Fitting a nanobody to a flagellar FlbD family protein

How should a binder cover a surface where greasy and charged side chains sit side by side? Hydrophobic groups favor burial, while charges need water or a polar partner. This site on a flagellar FlbD family protein from Eubacteriales poses that problem for a nanobody. Every structure and outcome here is predicted, and none rests on a binding measurement.

Target sequence: MIQLTGMDNKVFIINAEMIERLESMPETLITLINGKRVLVQEGIDVVRCRIIDYRRAVNGVRRRYCAPAR

Starting nanobody: QVQLQESGGGLVQAGGSLRLSCAASGSTSSIYLMGWYRQAPGKEREFVATISRRGSTYYADSVKGRFTISRDNAKNTVYLQMNSLKPEDTAVYYCAVLSAFFDFSSSSVRYWGQGTQVTVSS

This is the structural model for those sequences.
């Protein structure tokens, strides 16, 4: 699960396993494997790093790969 | 609790242009995506274009390069500039506010406008 911020400034948590594709526009566009899309305020590199850190945590790796974003 | 008011429809010759407007009122602070759908006689409503509050745009393949969506956030208004119009663009055009999680189908629309007729004659 990863936390993201919608364009309405609302925080939400999504299943990172559902993410098919990331695209950078003015916003980061997340395309889910079920065909739904969401725009988020986090930059594409921030989202990518949160996905990586989630996968590392699931596999028992304690140290973060990416620095925390502000 | 969001009201959408379209304007700018009408009759135009093929190859001509029209500009549609849609003003949103009510609880507008939560509006994520605004856009346009259209319904030709005997067909289902289909996606035309959307624009986010920050300017990200998405177009149906059938209108790419001819239609441009824009918005004025201060007025909560979205515009559709339609150029190089074809008879197959004839439809009722609906302003829409989409869900935060969306797939461009009409089921992703939270609020609809009342519609404005666009007729393109040959």
């Amino acid at each position: 699960m990863i936390q993201l911020t919608g364009m309405d400034n609302k925080v939400f948590i999504i299943n990172a396993e559902m993410i098919e594709r990331l695209e950078s526009m003015p916003e980061t566009l997340i395309t889910l494997i079920n065909g739904k899309r969401v725009l988020v305020q986090e930059g594409i590199d921030v989202v990518r790093c949160r996905i990586i850190d989630y996968r590392r945590a699931v596999n028992g790796v304690r140290r973060r790969y990416c620095a925390p974003a502000r | 609790q969001v009201q959408l008011q379209e304007s700018g429809g009408g009759l135009v010759q093929a190859g001509g242009s029209l500009r549609l407007s849609c003003a949103a009122s009510g609880s507008t602070s939560s509006i994520y995506l605004m856009g346009w759908y259209r319904q030709a006689p005997g067909k289902e409503r289909e996606f035309v274009a959307t624009i986010s509050r920050r300017g990200s745009t998405y177009y149906a393949d059938s209108v790419k390069g001819r239609f441009t969506i824009s918005r004025d956030n201060a007025k909560n208004t979205v515009y559709l500039q339609m150029n190089s119009l074809k008879p197959e663009d004839t439809a009722v055009y609906y302003c829409a506010v989409l869900s935060a999680f969306f797939d461009f189908s009409s089921s992703s629309v939270r609020y609809w406008g009342q519609g404005t007729q666009v007729t393109v004659s040959s």

Numbering is sequential along each chain. The target's strands carry hydrophobic L29, L32, V38 and L39 beside basic K36 and R37, while its loops supply M7, D8, M25, P26 and E27. Initially, the nanobody's CDR1 loop lies against M7 and L39, CDR2 hydrogen-bonds to E27, and CDR3 pairs with the backbone of R37. Each mutant is made from, and compared with, the best design so far, called the reference.

Mutant 1. Relative to the reference, S30N in CDR1 leaves the predicted association about the same. Serine only grazes target D8, and asparagine finds no lasting partner, so the starting design stays.

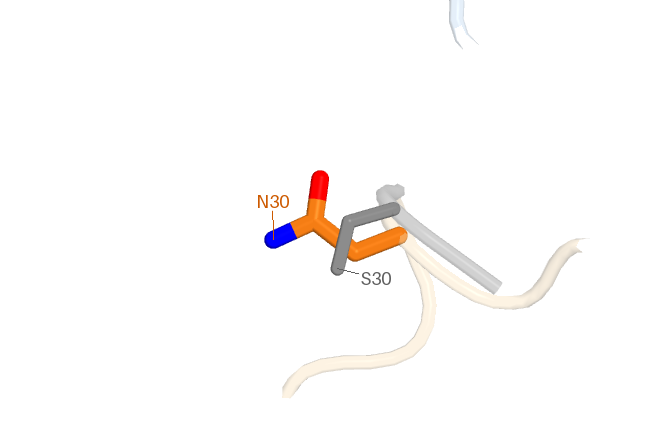
S30N, with the old side chain gray and the new one orange; target residues, blue in these close-ups, are too distant to appear. The close-ups each come from a single predicted structure, whose polar contacts are dashed; only those that persist from model to model count as bonds in the text.

Mutant 2. Y58V in CDR2 is predicted to be an improvement. Tyrosine rests on target M25, whereas valine meets target L29. The pose shifts, bringing binder R54 onto target P26 and binder S56 onto M25. A wholly nonpolar side chain may suit this greasy patch better. Y58V is kept.

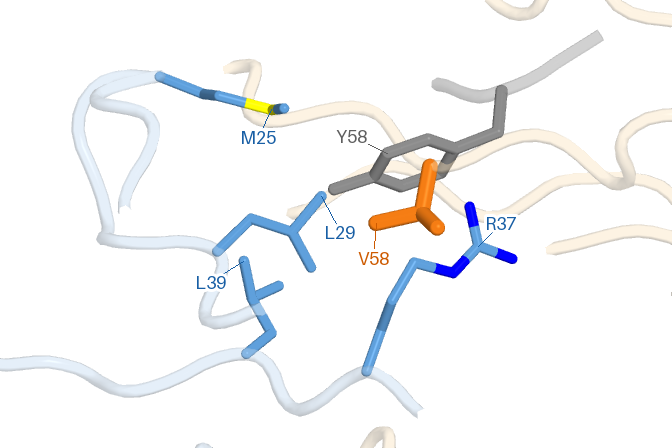
Y58V beside target M25, L29, R37 and L39.

Mutant 3. When S52K in CDR2 and S99I, F101Y and F104D in CDR3 are introduced, the modelled complex is far weaker. Binder S52 normally hydrogen-bonds to target E27, while the other three make little contact. The mutant has no reliable pose to explain the loss, and the set is dropped.

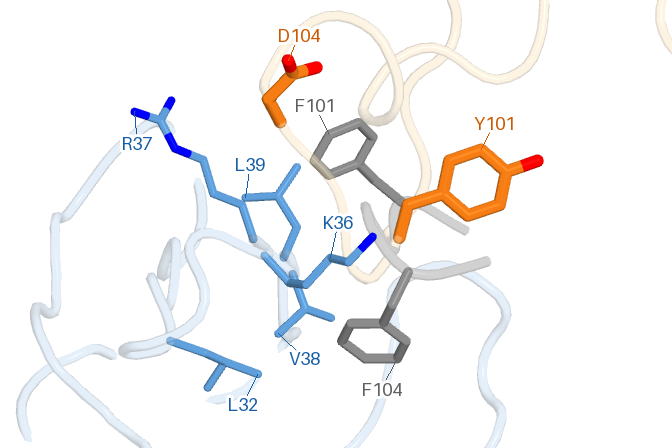
F101Y and F104D with target L32, K36, R37, V38 and L39.

Mutant 4. Under Y59N in CDR2, the interface is expected to be about as strong as before. Both residues hydrogen-bond to target R37 through their backbone, which probably makes the side chain unimportant. The reference stands.

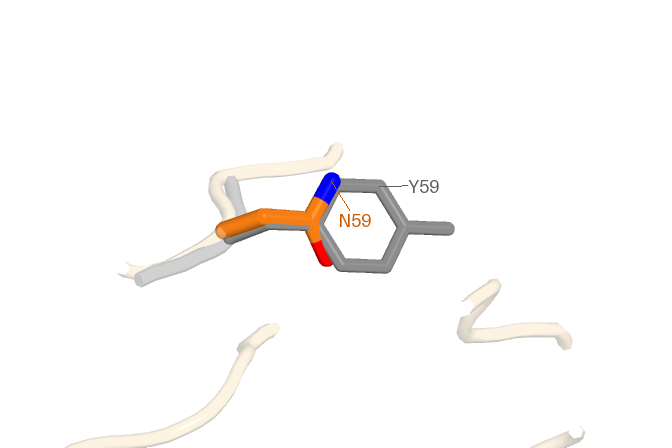
Y59N, with no target residue near enough to draw.

Mutant 5. Compared with the reference, F102W in CDR3 strengthens the predicted association. Phenylalanine touches target F12 and V38; tryptophan spans target L29, R37, V38 and L39 and takes over the backbone pairing with R37 from binder D103. Binder F101 also settles against target L32 and V38. The broader ring plausibly covers the strands better, and W102 is carried forward.

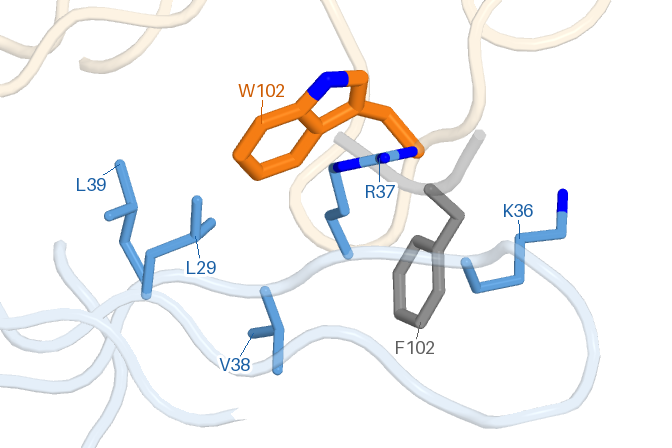
F102W near target L29, R37, V38 and L39, with the old binder laid onto the new pose.

Mutant 6. A100L in CDR3 is a large predicted setback. Alanine skims target R37 and V38, while leucine reaches target G6. Binder F101 leaves target L32 and V38, and W102 trades target L29 for F12 and I14. With these neighbors, the added bulk seems to displace the loop. It is not kept.

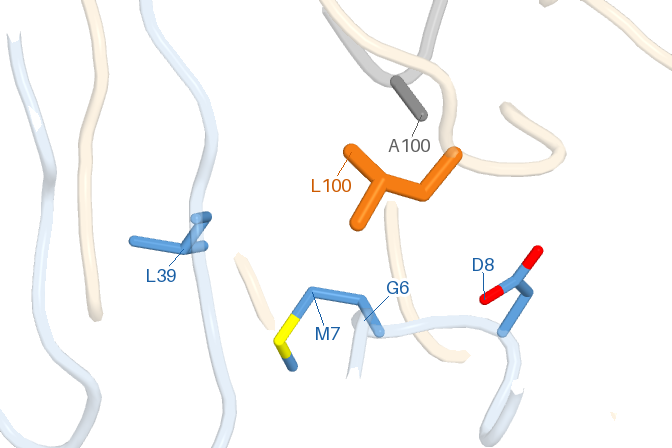
A100L with target G6, M7, D8 and L39.

Mutant 7. When F104W enters CDR3, the computed complex is much weaker. Either ring lies against target R37, but binder F101 loses target L32, suggesting that the larger ring disturbs nearby packing. The reference is unchanged.

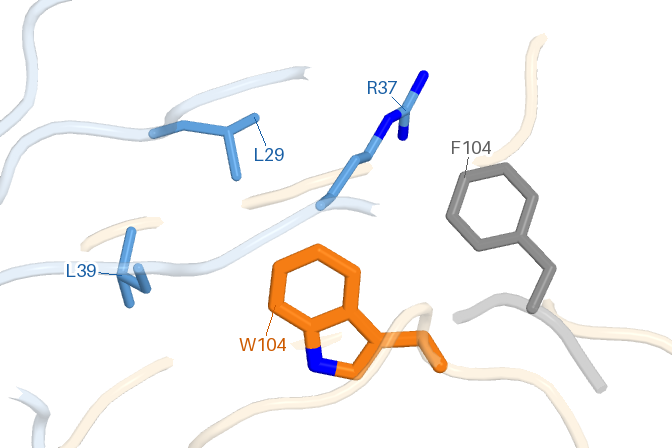
F104W near target L29, R37 and L39, with the old binder laid onto the new pose.

Mutant 8. Under V58F in CDR2, the interface is expected to become stronger. Valine by now only brushes target M25 and L29, whereas phenylalanine presses against both. It may supply the reach of the original tyrosine without a hydroxyl to accommodate. F58 joins the reference.

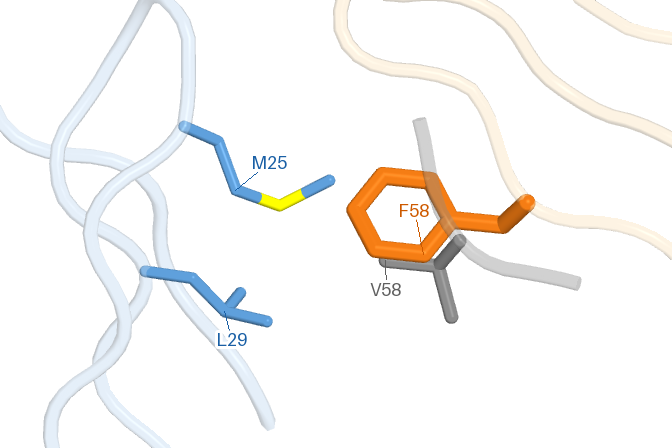
V58F beside target M25 and L29.

Mutant 9. Together, S30D and Y32F in CDR1 and F101M and S108W in CDR3 greatly weaken the predicted association. In the reference, Y32 covers target M7 and L39, and F101 sits on target F12, L32 and V38; the serines are peripheral. Disturbed aromatic packing is a possible cause, but no dependable pose emerges. All four are discarded.

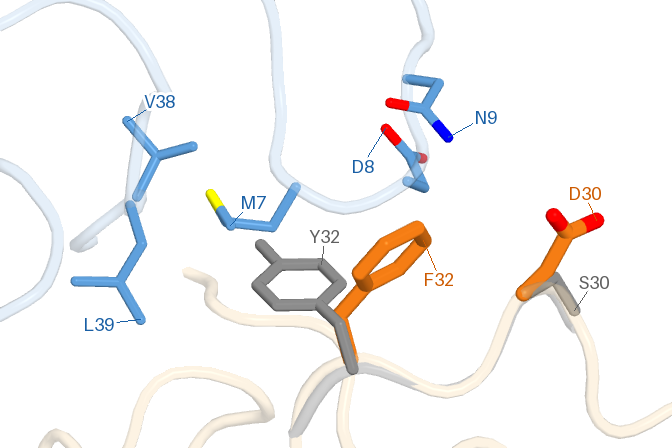
Y32F and S30D laid onto the earlier pose, near target M7, D8 and L39.

Mutant 10. Combining S52R and R54D in CDR2 with F101T and D103Y in CDR3 is predicted to be a major setback. The replaced residues hydrogen-bond to target E27, pack against its loops and strands, and form a salt bridge with its K36. The mutant cannot be placed reliably, so blame stays unassigned and the reference holds.

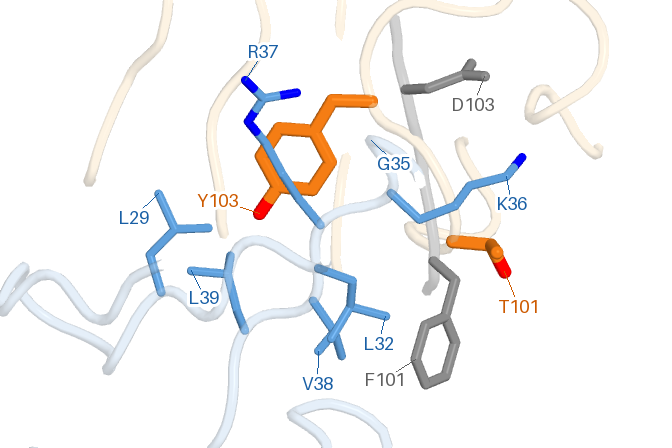
F101T and D103Y laid onto the earlier pose, near target L32, K36, R37 and V38.

Mutant 11. When F101L is introduced in CDR3, the modelled complex is far weaker. Phenylalanine contacts target F12, L32 and V38, and the leucine version has no convincing pose. In this version of the loop, leucine apparently cannot replace the ring. The mutant is set aside.

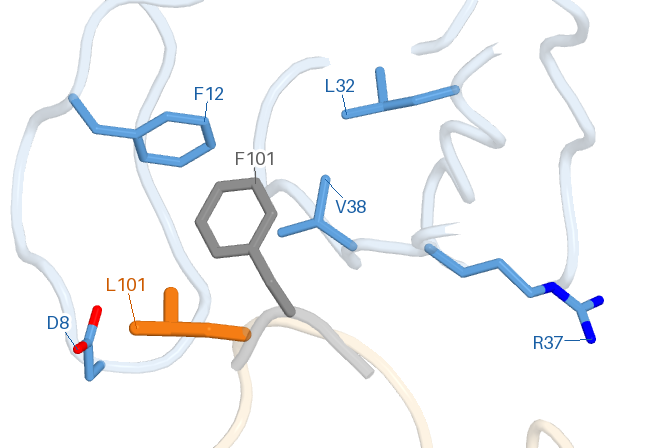
F101L with target D8, F12, L32, R37 and V38.

Mutant 12. Under F104G in CDR3, the predicted interface becomes neither clearly stronger nor weaker. Glycine gives up the ring's contact with target R37, which therefore looks dispensable. The reference stays.

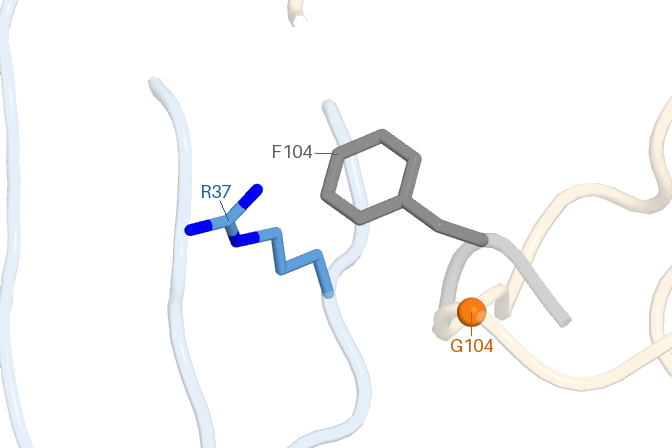
F104G beside target R37.

Mutant 13. Relative to the reference, S29D in CDR1 with A100L, F101L and F104G in CDR3 strengthens the computed association. L100 lies on target M7 and D8, and position 101 moves from target F12, L32 and V38 to K36. Binder D29 and G104 make no stable contact. Each leucine alone was very damaging, so context matters: perhaps glycine lets the loop rearrange around the pair, though no mutant isolates the cause. All four are carried forward.

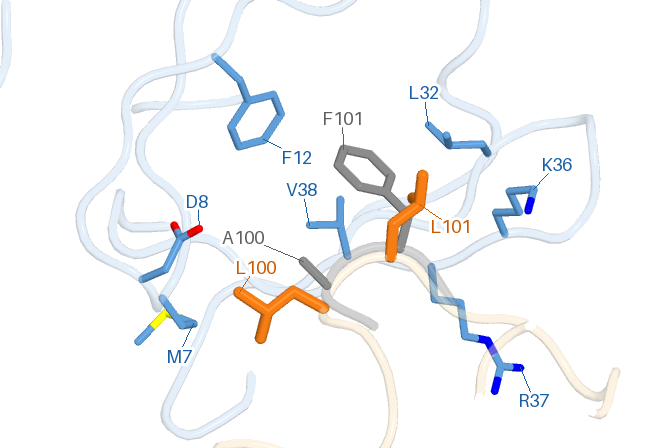
F101L and A100L among target M7, D8, F12, L32, K36 and V38.

Mutant 14. R54Y and S56K in CDR2 with L100F and W102S in CDR3 are a severe predicted setback. All four original residues touch the target, including S56 at its E27 and W102 along its R37 to L39. Losing tryptophan could matter, but there is no trustworthy pose and the effects cannot be separated. None is kept.

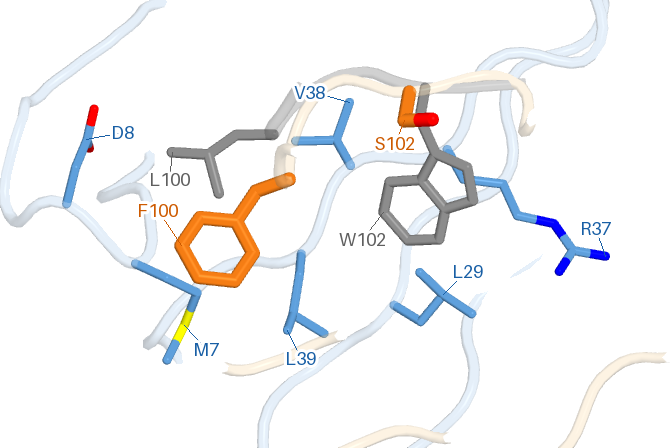
W102S and L100F with target M7, D8, R37, V38 and L39.

Mutant 15. When D103L is made in CDR3, the modelled complex is much weaker. Aspartate lies against target K36; leucine moves to target R37 and takes the backbone pairing from binder W102, which also loses target L39. An acid beside the lysine may help align the loop. D103 stays.

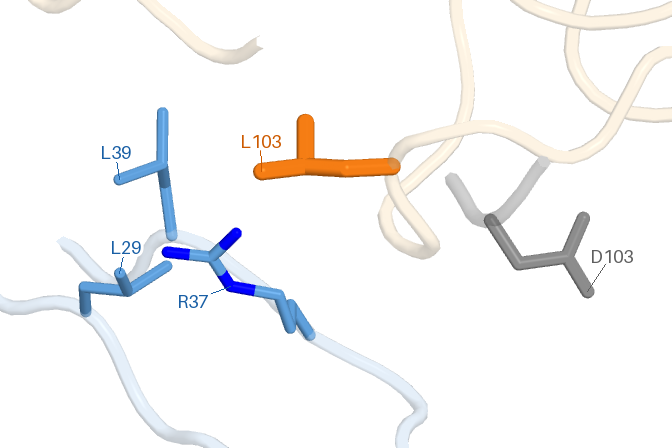
D103L near target L29, R37 and L39, with the old binder laid onto the new pose.

Mutant 16. Under S52A in CDR2, the interface is expected to weaken. Serine hydrogen-bonds to target E27, while alanine merely grazes E27 and L39. The missing hydroxyl is the likely cost, and serine is retained.

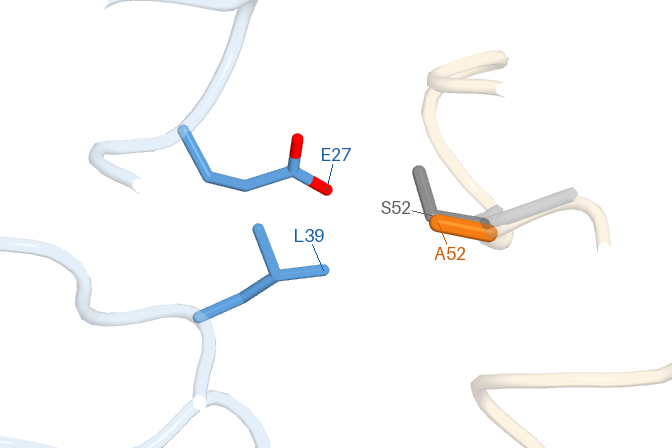
S52A beside target E27 and L39.

Mutant 17. Against the reference, S52F in CDR2 sharply weakens the predicted association. The ring reaches target L39, but both position 52 and binder Y32 lose their hydrogen bonds to target E27. Bulk here seems to disrupt the wider polar network. The substitution is dropped.

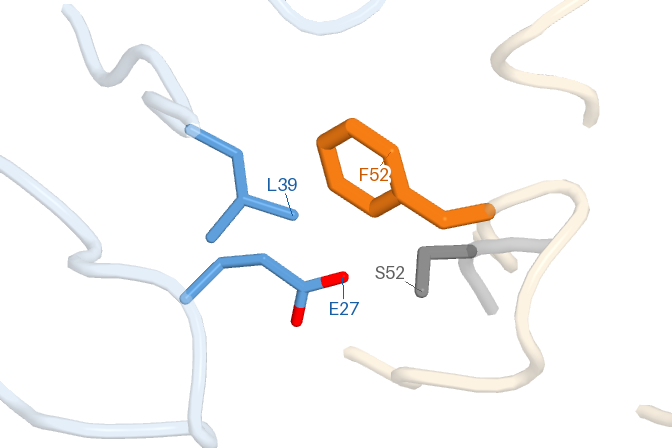
S52F beside target E27 and L39.

Mutant 18. R54W in CDR2 is computed to be a large setback. Arginine lies along target P26 and E27; tryptophan contacts M7 and E27, and binder Y32 loses its hold on that glutamate. A flexible, positive side chain may suit this acidic loop better. R54 remains.

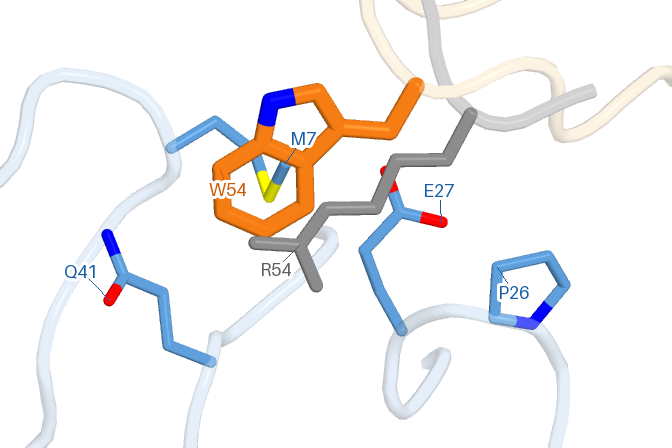
R54W with target M7, P26, E27 and Q41.

The best design overall is mutant 13, which differs from the start by S29D, Y58F, A100L, F101L, F102W and F104G. It is predicted to bind far better than the starting nanobody, and its interface is modelled with confidence.

Final sequence: QVQLQESGGGLVQAGGSLRLSCAASGSTDSIYLMGWYRQAPGKEREFVATISRRGSTFYADSVKGRFTISRDNAKNTVYLQMNSLKPEDTAVYYCAVLSLLWDGSSSSVRYWGQGTQVTVSS

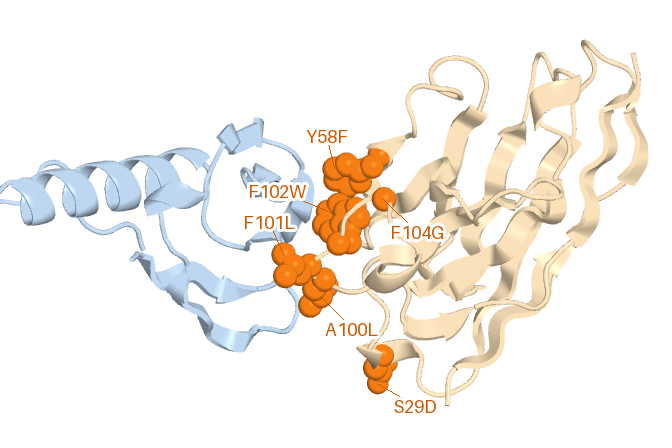
The final complex, with the target pale blue, the binder pale orange and side chains that differ from the start as orange spheres.

What does this target want? Around its E27, the predictions favor polar partners: hydroxyls from binder Y32, S52 and S56, with R54 alongside. On its hydrophobic surfaces they favor aromatic rings, with binder F58 over target M25, L29 and L39, and binder W102 along target R37 to L39, paired with the backbone. Beside target K36, they prefer aspartate to leucine at binder position 103.

The predictions argue against removing the hydroxyl at binder position 52, or putting tryptophan at 54 or 104. They also disfavor leucine at 100 or 101 as a lone substitution. Those leucines, which cover target M7, D8 and K36, are favored here only as a set with D29 and G104, so this stretch of CDR3 is best judged as a unit.